# Side-chain chemistry of a nanobody interface with the toxin RelE

The site considered here on RelE, an addiction module toxin from Acidobacteriota, places aliphatic side chains on β-strands beside loops bearing charges of both signs. A binder has to cover the nonpolar surface while finding partners for the polar groups it shields from water. All structures and outcomes below are computed predictions, and none has been measured.

Target sequence: MRVVCPPNFVREALAQEGPVRDGLSKMLRIASDLSFADLLKHQGVHLEKLTGKTDPVTKKPLYSLRATRAARVIALVDGDTLVLLTVVSDHDKAYK

Starting nanobody (VHH) sequence: EVQLVESGGGLVQAGGSLRLSCVASGIKFRLFWMAWYRQPPGNERDWVATILGSRIRYADSVKGRFTVSRDNAKNTLYLQMNSLEPEDTATYYCWDEMDEIWGQGTLVTVSS

Modelled complex:
Amino acid sequence: MRVVCPPNFVREALAQEGPVRDGLSKMLRIASDLSFADLLKHQGVHLEKLTGKTDPVTKKPLYSLRATRAARVIALVDGDTLVLLTVVSDHDKAYK
Amino acid sequence: EVQLVESGGGLVQAGGSLRLSCVASGIKFRLFWMAWYRQPPGNERDWVATILGSRIRYADSVKGRFTVSRDNAKNTLYLQMNSLEPEDTATYYCWDEMDEIWGQGTLVTVSS
Repeated sequence: MRVVCPPNFVREALAQEGPVRDGLSKMLRIASDLSFADLLKHQGVHLEKLTGKTDPVTKKPLYSLRATRAARVIALVDGDTLVLLTVVSDHDKAYK
Repeated sequence: EVQLVESGGGLVQAGGSLRLSCVASGIKFRLFWMAWYRQPPGNERDWVATILGSRIRYADSVKGRFTVSRDNAKNTLYLQMNSLEPEDTATYYCWDEMDEIWGQGTLVTVSS
């Protein structure tokens, strides 16, 4: 897919600890190399639509991608473009 | 378990300002996807604002007067309310979109 990293997302990503930054880098490479359909099938990235969740600005449906076991990225999909919005680091919720 | 505790409510005269705080406890992570709602006396709960990462949307009734901000080091969401009007009188709640959890609320009363 065409991956778009807005400046505020880049700042959030660079503020993460090393393991999460490494996981984000791997997720970005995989998402850049795959179509939407292939990305939906990718077990490691685990692209998933968040039922009932919409972006407050565009009102488009939201998706999550796994960067690590404890960190996800919230994104929207616009055609063949994946727009990365924020990092959800669930360090204290890893047991979920 | 996530718990949200609002504070900073009180009695203020019209034209005044208040800053509300919402402290998340039981979680040590950045607050990415939060909202403010308010419930006027005898009415339904109304949406005020949502923050998703750096993306913020306000209800038209508060746009330009209210500002949401976040301090992830303190695990705290803020609502700065300026130019308060009697119609802003409500119990204010923070909402965690990811965990779908409400805070207990903090009462704001704006006198004319």

Residues are numbered sequentially along each chain, not by an antibody scheme. Each mutant is made from, and compared with, the best design so far, called the working design.

## Mutant 1

With I27->H + W33->G + L52->V, predicted binding is much weaker. Binder W33 starts against target L50, K53, L62 and I74, binder L52 against target P56 and L62, and binder I27 only grazes target D92. The mutant cannot be placed reliably, plausibly because removing the indole and shortening the leucine strips away nonpolar packing.

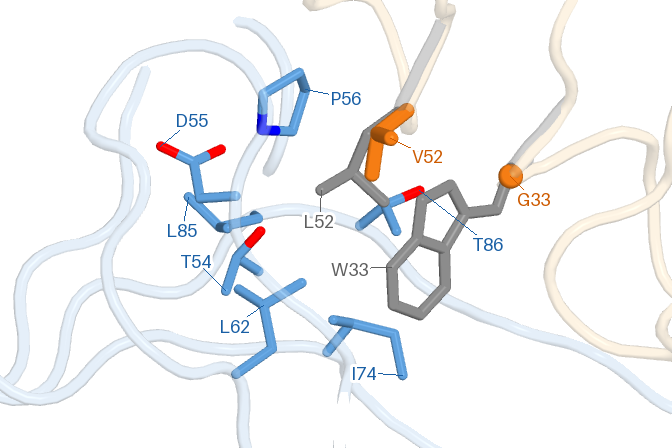
L52->V and W33->G on the earlier pose, with old side chains gray, new ones orange, and target residues including P56, L62 and I74 blue. Each close-up shows one of several predicted models, with close polar atoms joined by dashes; some don't hold up in repeat predictions, and the text doesn't count them.

## Mutant 2

F29->Y + W33->Y + E97->A scores below the working design. Binder F29 only brushes target S89, whereas binder E97 holds target K53 through packing, a backbone hydrogen bond and a salt bridge. Losing that charge or changing either ring could be responsible, and the new pose is uncertain.

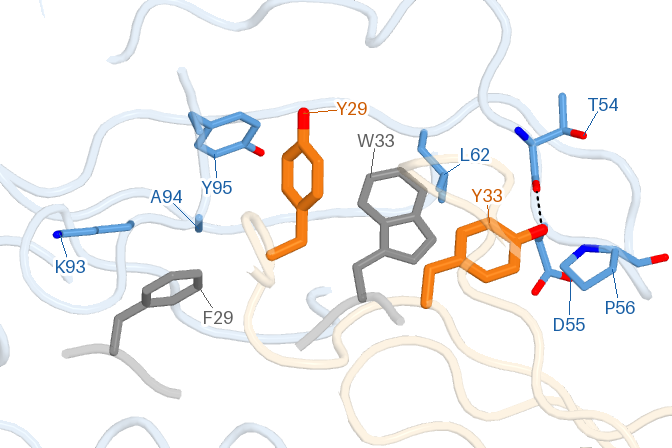
W33->Y and F29->Y with target T54, P56, L62 and Y95.

## Mutant 3

F32->N + G53->R + E100->K is predicted to impair binding. Binder F32 rests on target T86, binder G53 skims target E12 and T86, and binder E100 pairs with target K53. No dependable pose emerges; lost aromatic surface, added bulk and charge reversal are all possible causes.

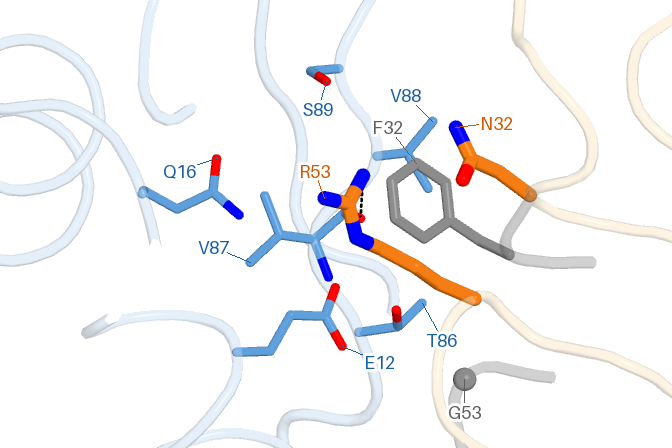
G53->R and F32->N with target E12, Q16, T86 and V88.

## Mutant 4

R55->G alone makes predicted binding weaker. Binder R55 forms a salt bridge with target D55 and lies against target V57 and L85, so its charged tip and hydrocarbon stem appear to suit this mixed patch. Glycine offers neither, and the mutant's placement is unresolved.

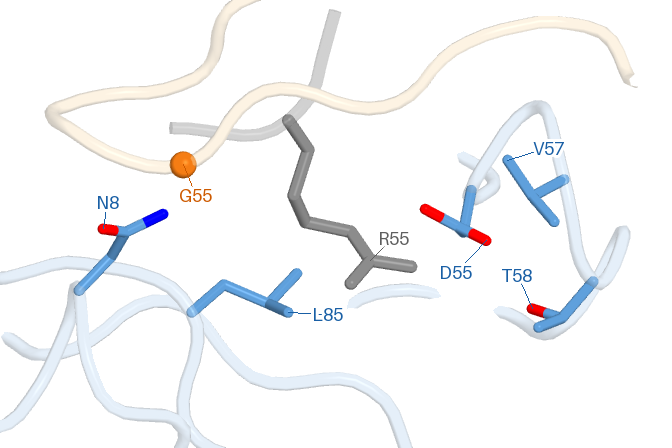
R55->G with target D55, V57 and L85.

## Mutant 5

The modelled interface deteriorates sharply with F32->M + L52->Q + R55->Q. The edits remove the ring on target T86, put an amide where leucine covered target P56 and L62, and neutralize the partner of target D55. These costs may add up, but no reliable structure distinguishes them.

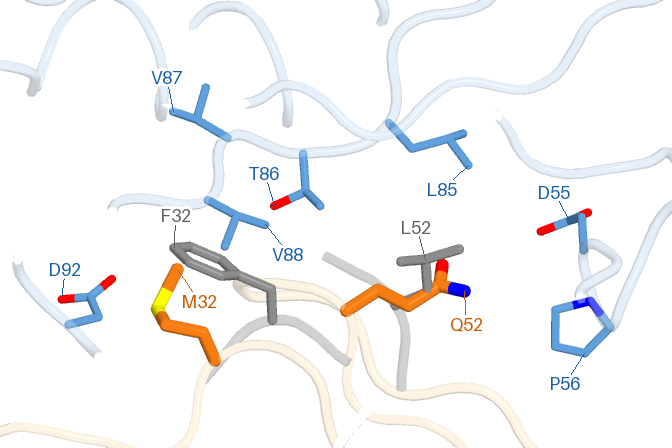
L52->Q and F32->M with target D55, P56, L85 and T86.

## Mutant 6

I27->L + R30->F + D99->E scores below the working design. Binder I27 and R30 only graze target D92 and A15, respectively, and binder D99 has no persistent partner. The mutant's pose is uncertain, and these sparse contacts do not explain the loss.

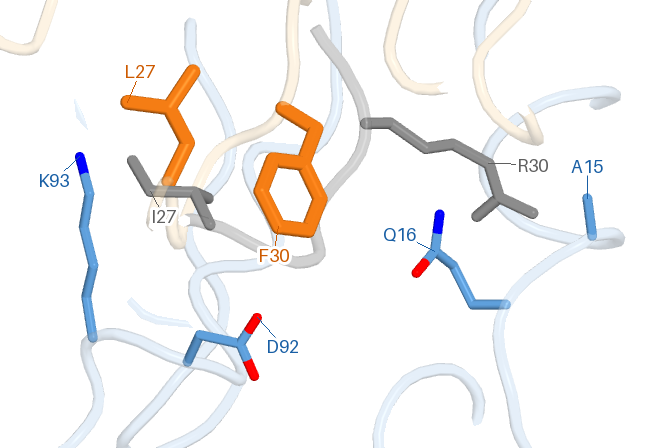
R30->F and I27->L on the earlier pose, with target A15, Q16 and D92.

## Mutant 7

Predicted binding is weaker for F29->Y + S54->Y. Binder F29 is marginal at target S89, but binder S54 nestles against target N8 and hydrogen-bonds to it. Tyrosine may be too long to reproduce that arrangement, although the new contacts cannot be assigned.

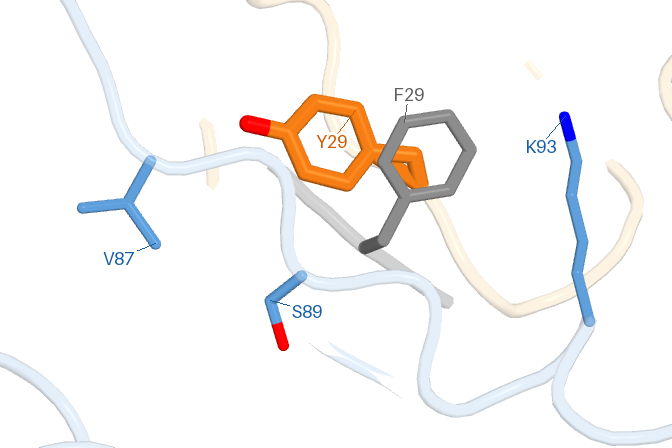
F29->Y on the earlier pose, with target V87, S89 and K93.

## Mutant 8

G53->P + S54->G is predicted to impair binding. Proline restricts the binder backbone where it skims target E12 and T86, while glycine removes the serine side chain beside target N8. Either could disturb the CDR2 turn, and no clear pose results.

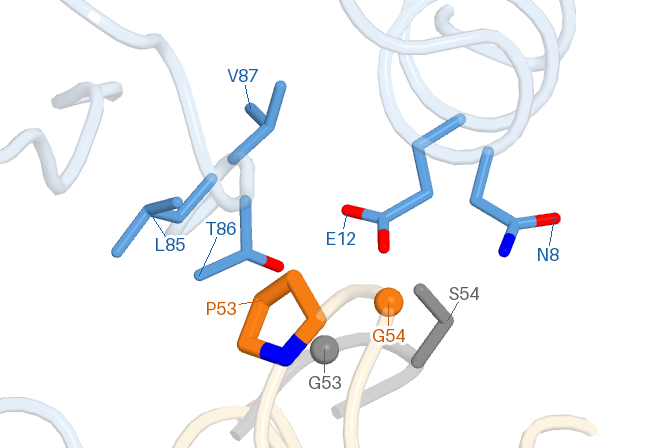
G53->P and S54->G on the earlier pose, with target N8, E12 and T86.

## Mutant 9

With T50->Q + R55->G + E100->K, the modelled interface deteriorates. Binder T50, which lies on target P56, is lengthened, and the salt-bridge partners of target D55 and K53 disappear, leaving placement uncertain. R55->G is unfavorable alone, so the other edits cannot be judged. The starting sequence remains the working design.

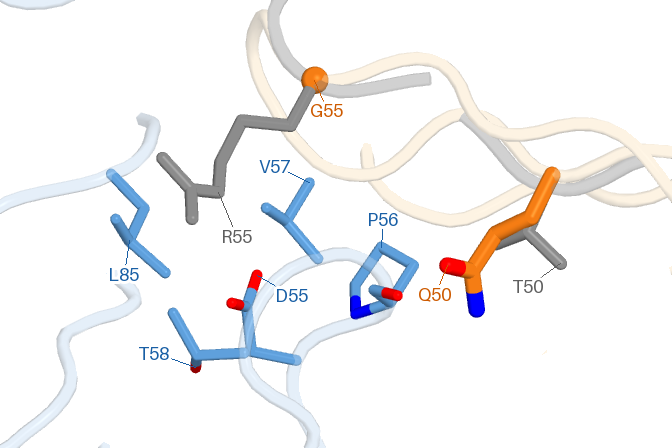
R55->G and T50->Q on the earlier pose, with target D55, P56 and V57.

## Mutant 10

With F29->Q + W33->Y, the modelled interface improves, and both edits are carried forward. The pose shifts, and binder position 29 exchanges a glancing contact with target S89 for a main-chain hydrogen bond with target H91. Binder Y33 keeps target K53 and L62, releases L50 and I74, and hydrogen-bonds to the backbone of target T54.

Binder R30 also settles against target D92, while binder E97 loses its salt bridge to target K53. The new hydrogen bonds may outweigh the losses, but neither edit is isolated, and W33->Y also occurs in the lower-scoring mutant 2.

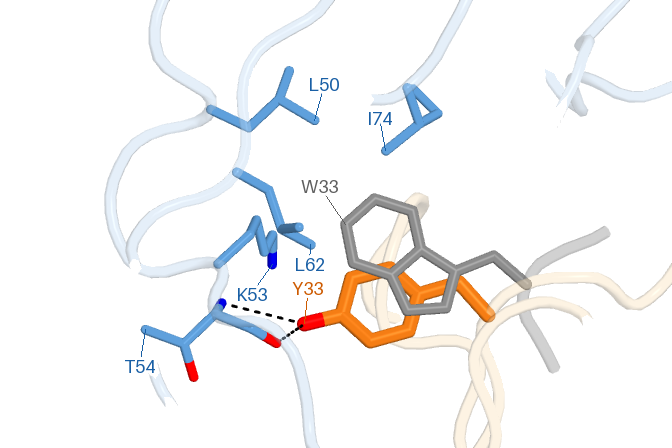
W33->Y with target L50, K53, T54, L62 and I74.

## Mutant 11

R30->D + Y33->L + E97->D scores far below the new working design. Beforehand, binder R30 contacts target D92 through packing and a backbone hydrogen bond, and binder Y33 and E97 hydrogen-bond to target T54 and K53, respectively. In this pose an aspartate at 30 might be repelled by target D92, though the mutant yields no trustworthy geometry.

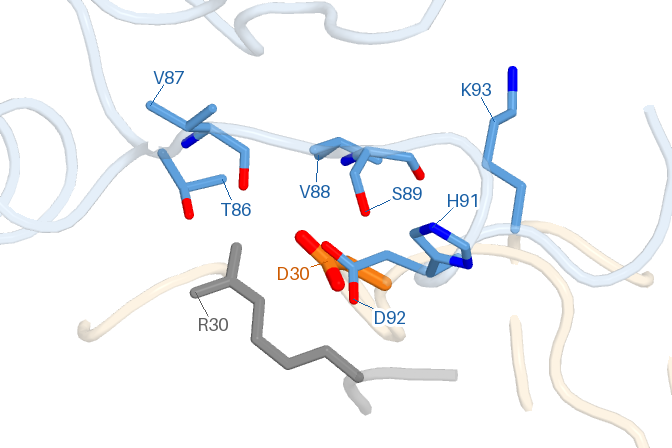
R30->D on the earlier pose, with target S89, H91 and D92.

## Mutant 12

F32->D makes predicted binding much weaker. Binder F32 now covers target I74, T86 and V88, a largely nonpolar strand surface. The mutant has no settled pose, probably because a carboxylate loses the ring's packing and is costly to desolvate there.

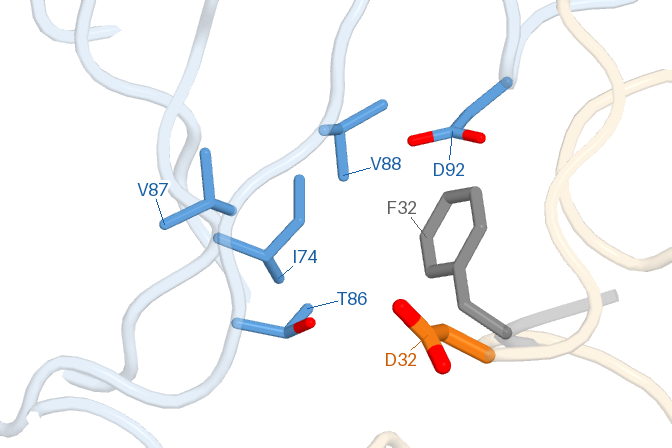
F32->D on the earlier pose, with target I74, T86 and V88.

## Mutant 13

I56->V + E100->K is predicted to impair binding severely. Binder I56 hardly reaches target V57, whereas binder E100 forms a salt bridge with target K53. Placing lysine opposite lysine seems the likelier cause, although that edit is never tested alone and the new pose is undefined.

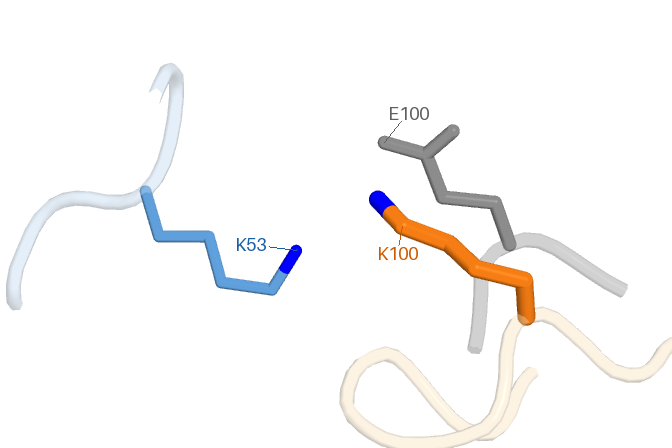
E100->K with target K53.

## Mutant 14

The modelled interface deteriorates greatly with R30->D + I56->V. Valine trims a residue peripheral to target V57, while aspartate replaces the arginine lying on target D92. As in mutant 11, repulsion between acids in this pose is plausible, but no reliable placement confirms it.

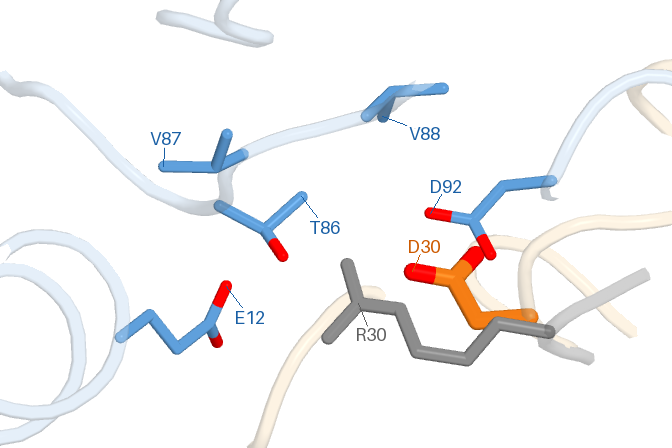
R30->D on the earlier pose, with target E12, V88 and D92.

## Mutant 15

Y33->L + I56->V + R57->K scores far above the working design and replaces it. Binder L33 gives up tyrosine's hydrogen bond and only brushes target K53, T54, P56 and L62, while binder V56 stays marginal at target V57. Binder K57 keeps arginine's contact with target P56 without its close approach to the like-charged target K59.

The pose shifts again: binder Q29 gains packing with target D90, binder F32 with target L50, and binder L52 with target D55, while binder R30 leaves target D92. Reduced repulsion and a smaller residue at 33 may permit better seating, but no single edit can be credited.

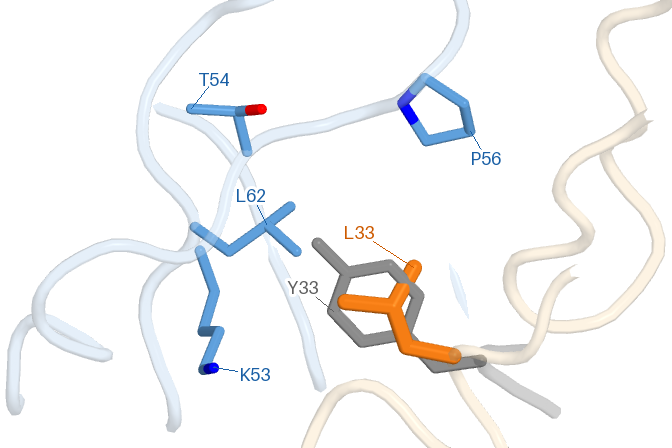
Y33->L with target K53, T54, P56 and L62.

## Mutant 16

R30->D makes predicted binding stronger and is carried forward. Binder R30 has no lasting contact at this stage, whereas D30 lies against target S89, bonds to its backbone through both main chain and side chain, and hydrogen-bonds to target H91. Binder K28 adds a main-chain bond with target H91, and binder Q29 a hydrogen bond to target R72.

The same edit accompanies large losses in mutants 11 and 14. The intervening shift, which separates position 30 from target D92, may be what lets a short carboxylate accept hydrogen bonds without meeting another acid.

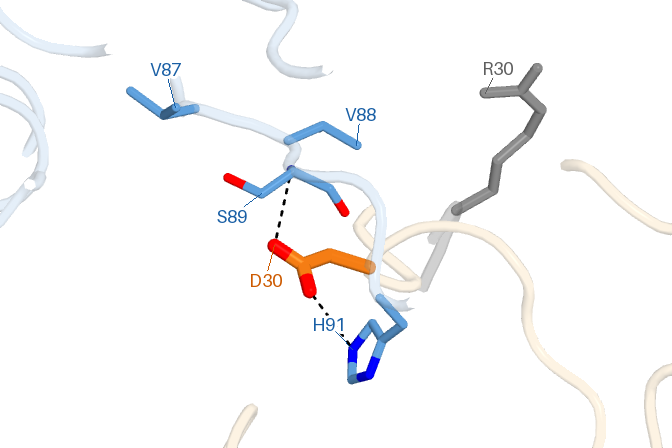
R30->D with target V88, S89 and H91, the old binder superposed on the new pose.

## Mutant 17

E97->W + E100->W is predicted to impair binding greatly and is not retained. Both binder glutamates engage target K53, E97 by packing and a backbone hydrogen bond, and E100 by a salt bridge. The indoles remove the complementary charge and may crowd CDR3; the mutant cannot be positioned with confidence.

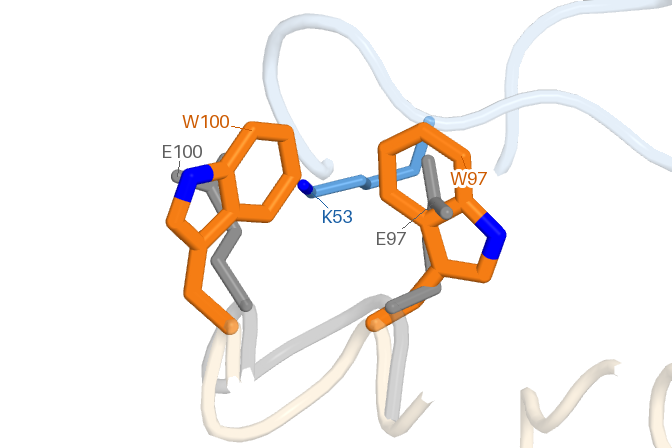
E97->W and E100->W on the earlier pose, with target K53.

## The final design and what the site favors

Mutant 16 is the best design overall. It differs from the start by F29->Q + R30->D + W33->L + I56->V + R57->K, with much stronger predicted binding and a confidently modelled interface.

Final sequence: EVQLVESGGGLVQAGGSLRLSCVASGIKQDLFLMAWYRQPPGNERDWVATILGSRVKYADSVKGRFTVSRDNAKNTLYLQMNSLEPEDTATYYCWDEMDEIWGQGTLVTVSS

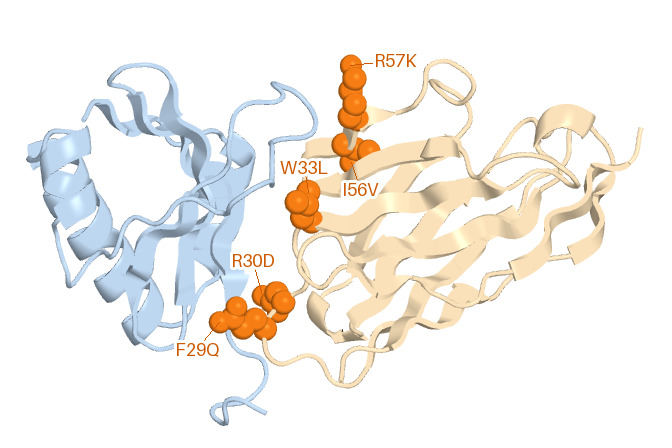
The final complex, with the target pale blue, the binder pale orange and side chains that differ from the start as orange spheres.

The predictions favor a nonpolar center bordered by matched polar groups. Binder F32 supplies an aromatic ring for target L50, I74 and V88, and binder L52 an aliphatic chain for target P56, L62 and L85. Binder M98 adds packing on target L50 and K53, and binder T50 and K57 on target P56. Around this center, the favored arrangement pairs binder R55 with target D55, binder E100 with target K53, and the small, polar binder S54 with target N8. In CDR1, binder K28, Q29 and D30 hydrogen-bond along target S89 to H91, with Q29 also reaching target R72.

The clearest changes to avoid are an acid at binder 32 and removal of the side chain at 55, each tested alone. Combined edits also argue against lysine at 100, tryptophans at 97 and 100, and glycine at 33, although position 33 need not be aromatic. These preferences depend on the pose: aspartate at binder 30 is favored only once that position has left target D92 and can pair with target S89 and H91.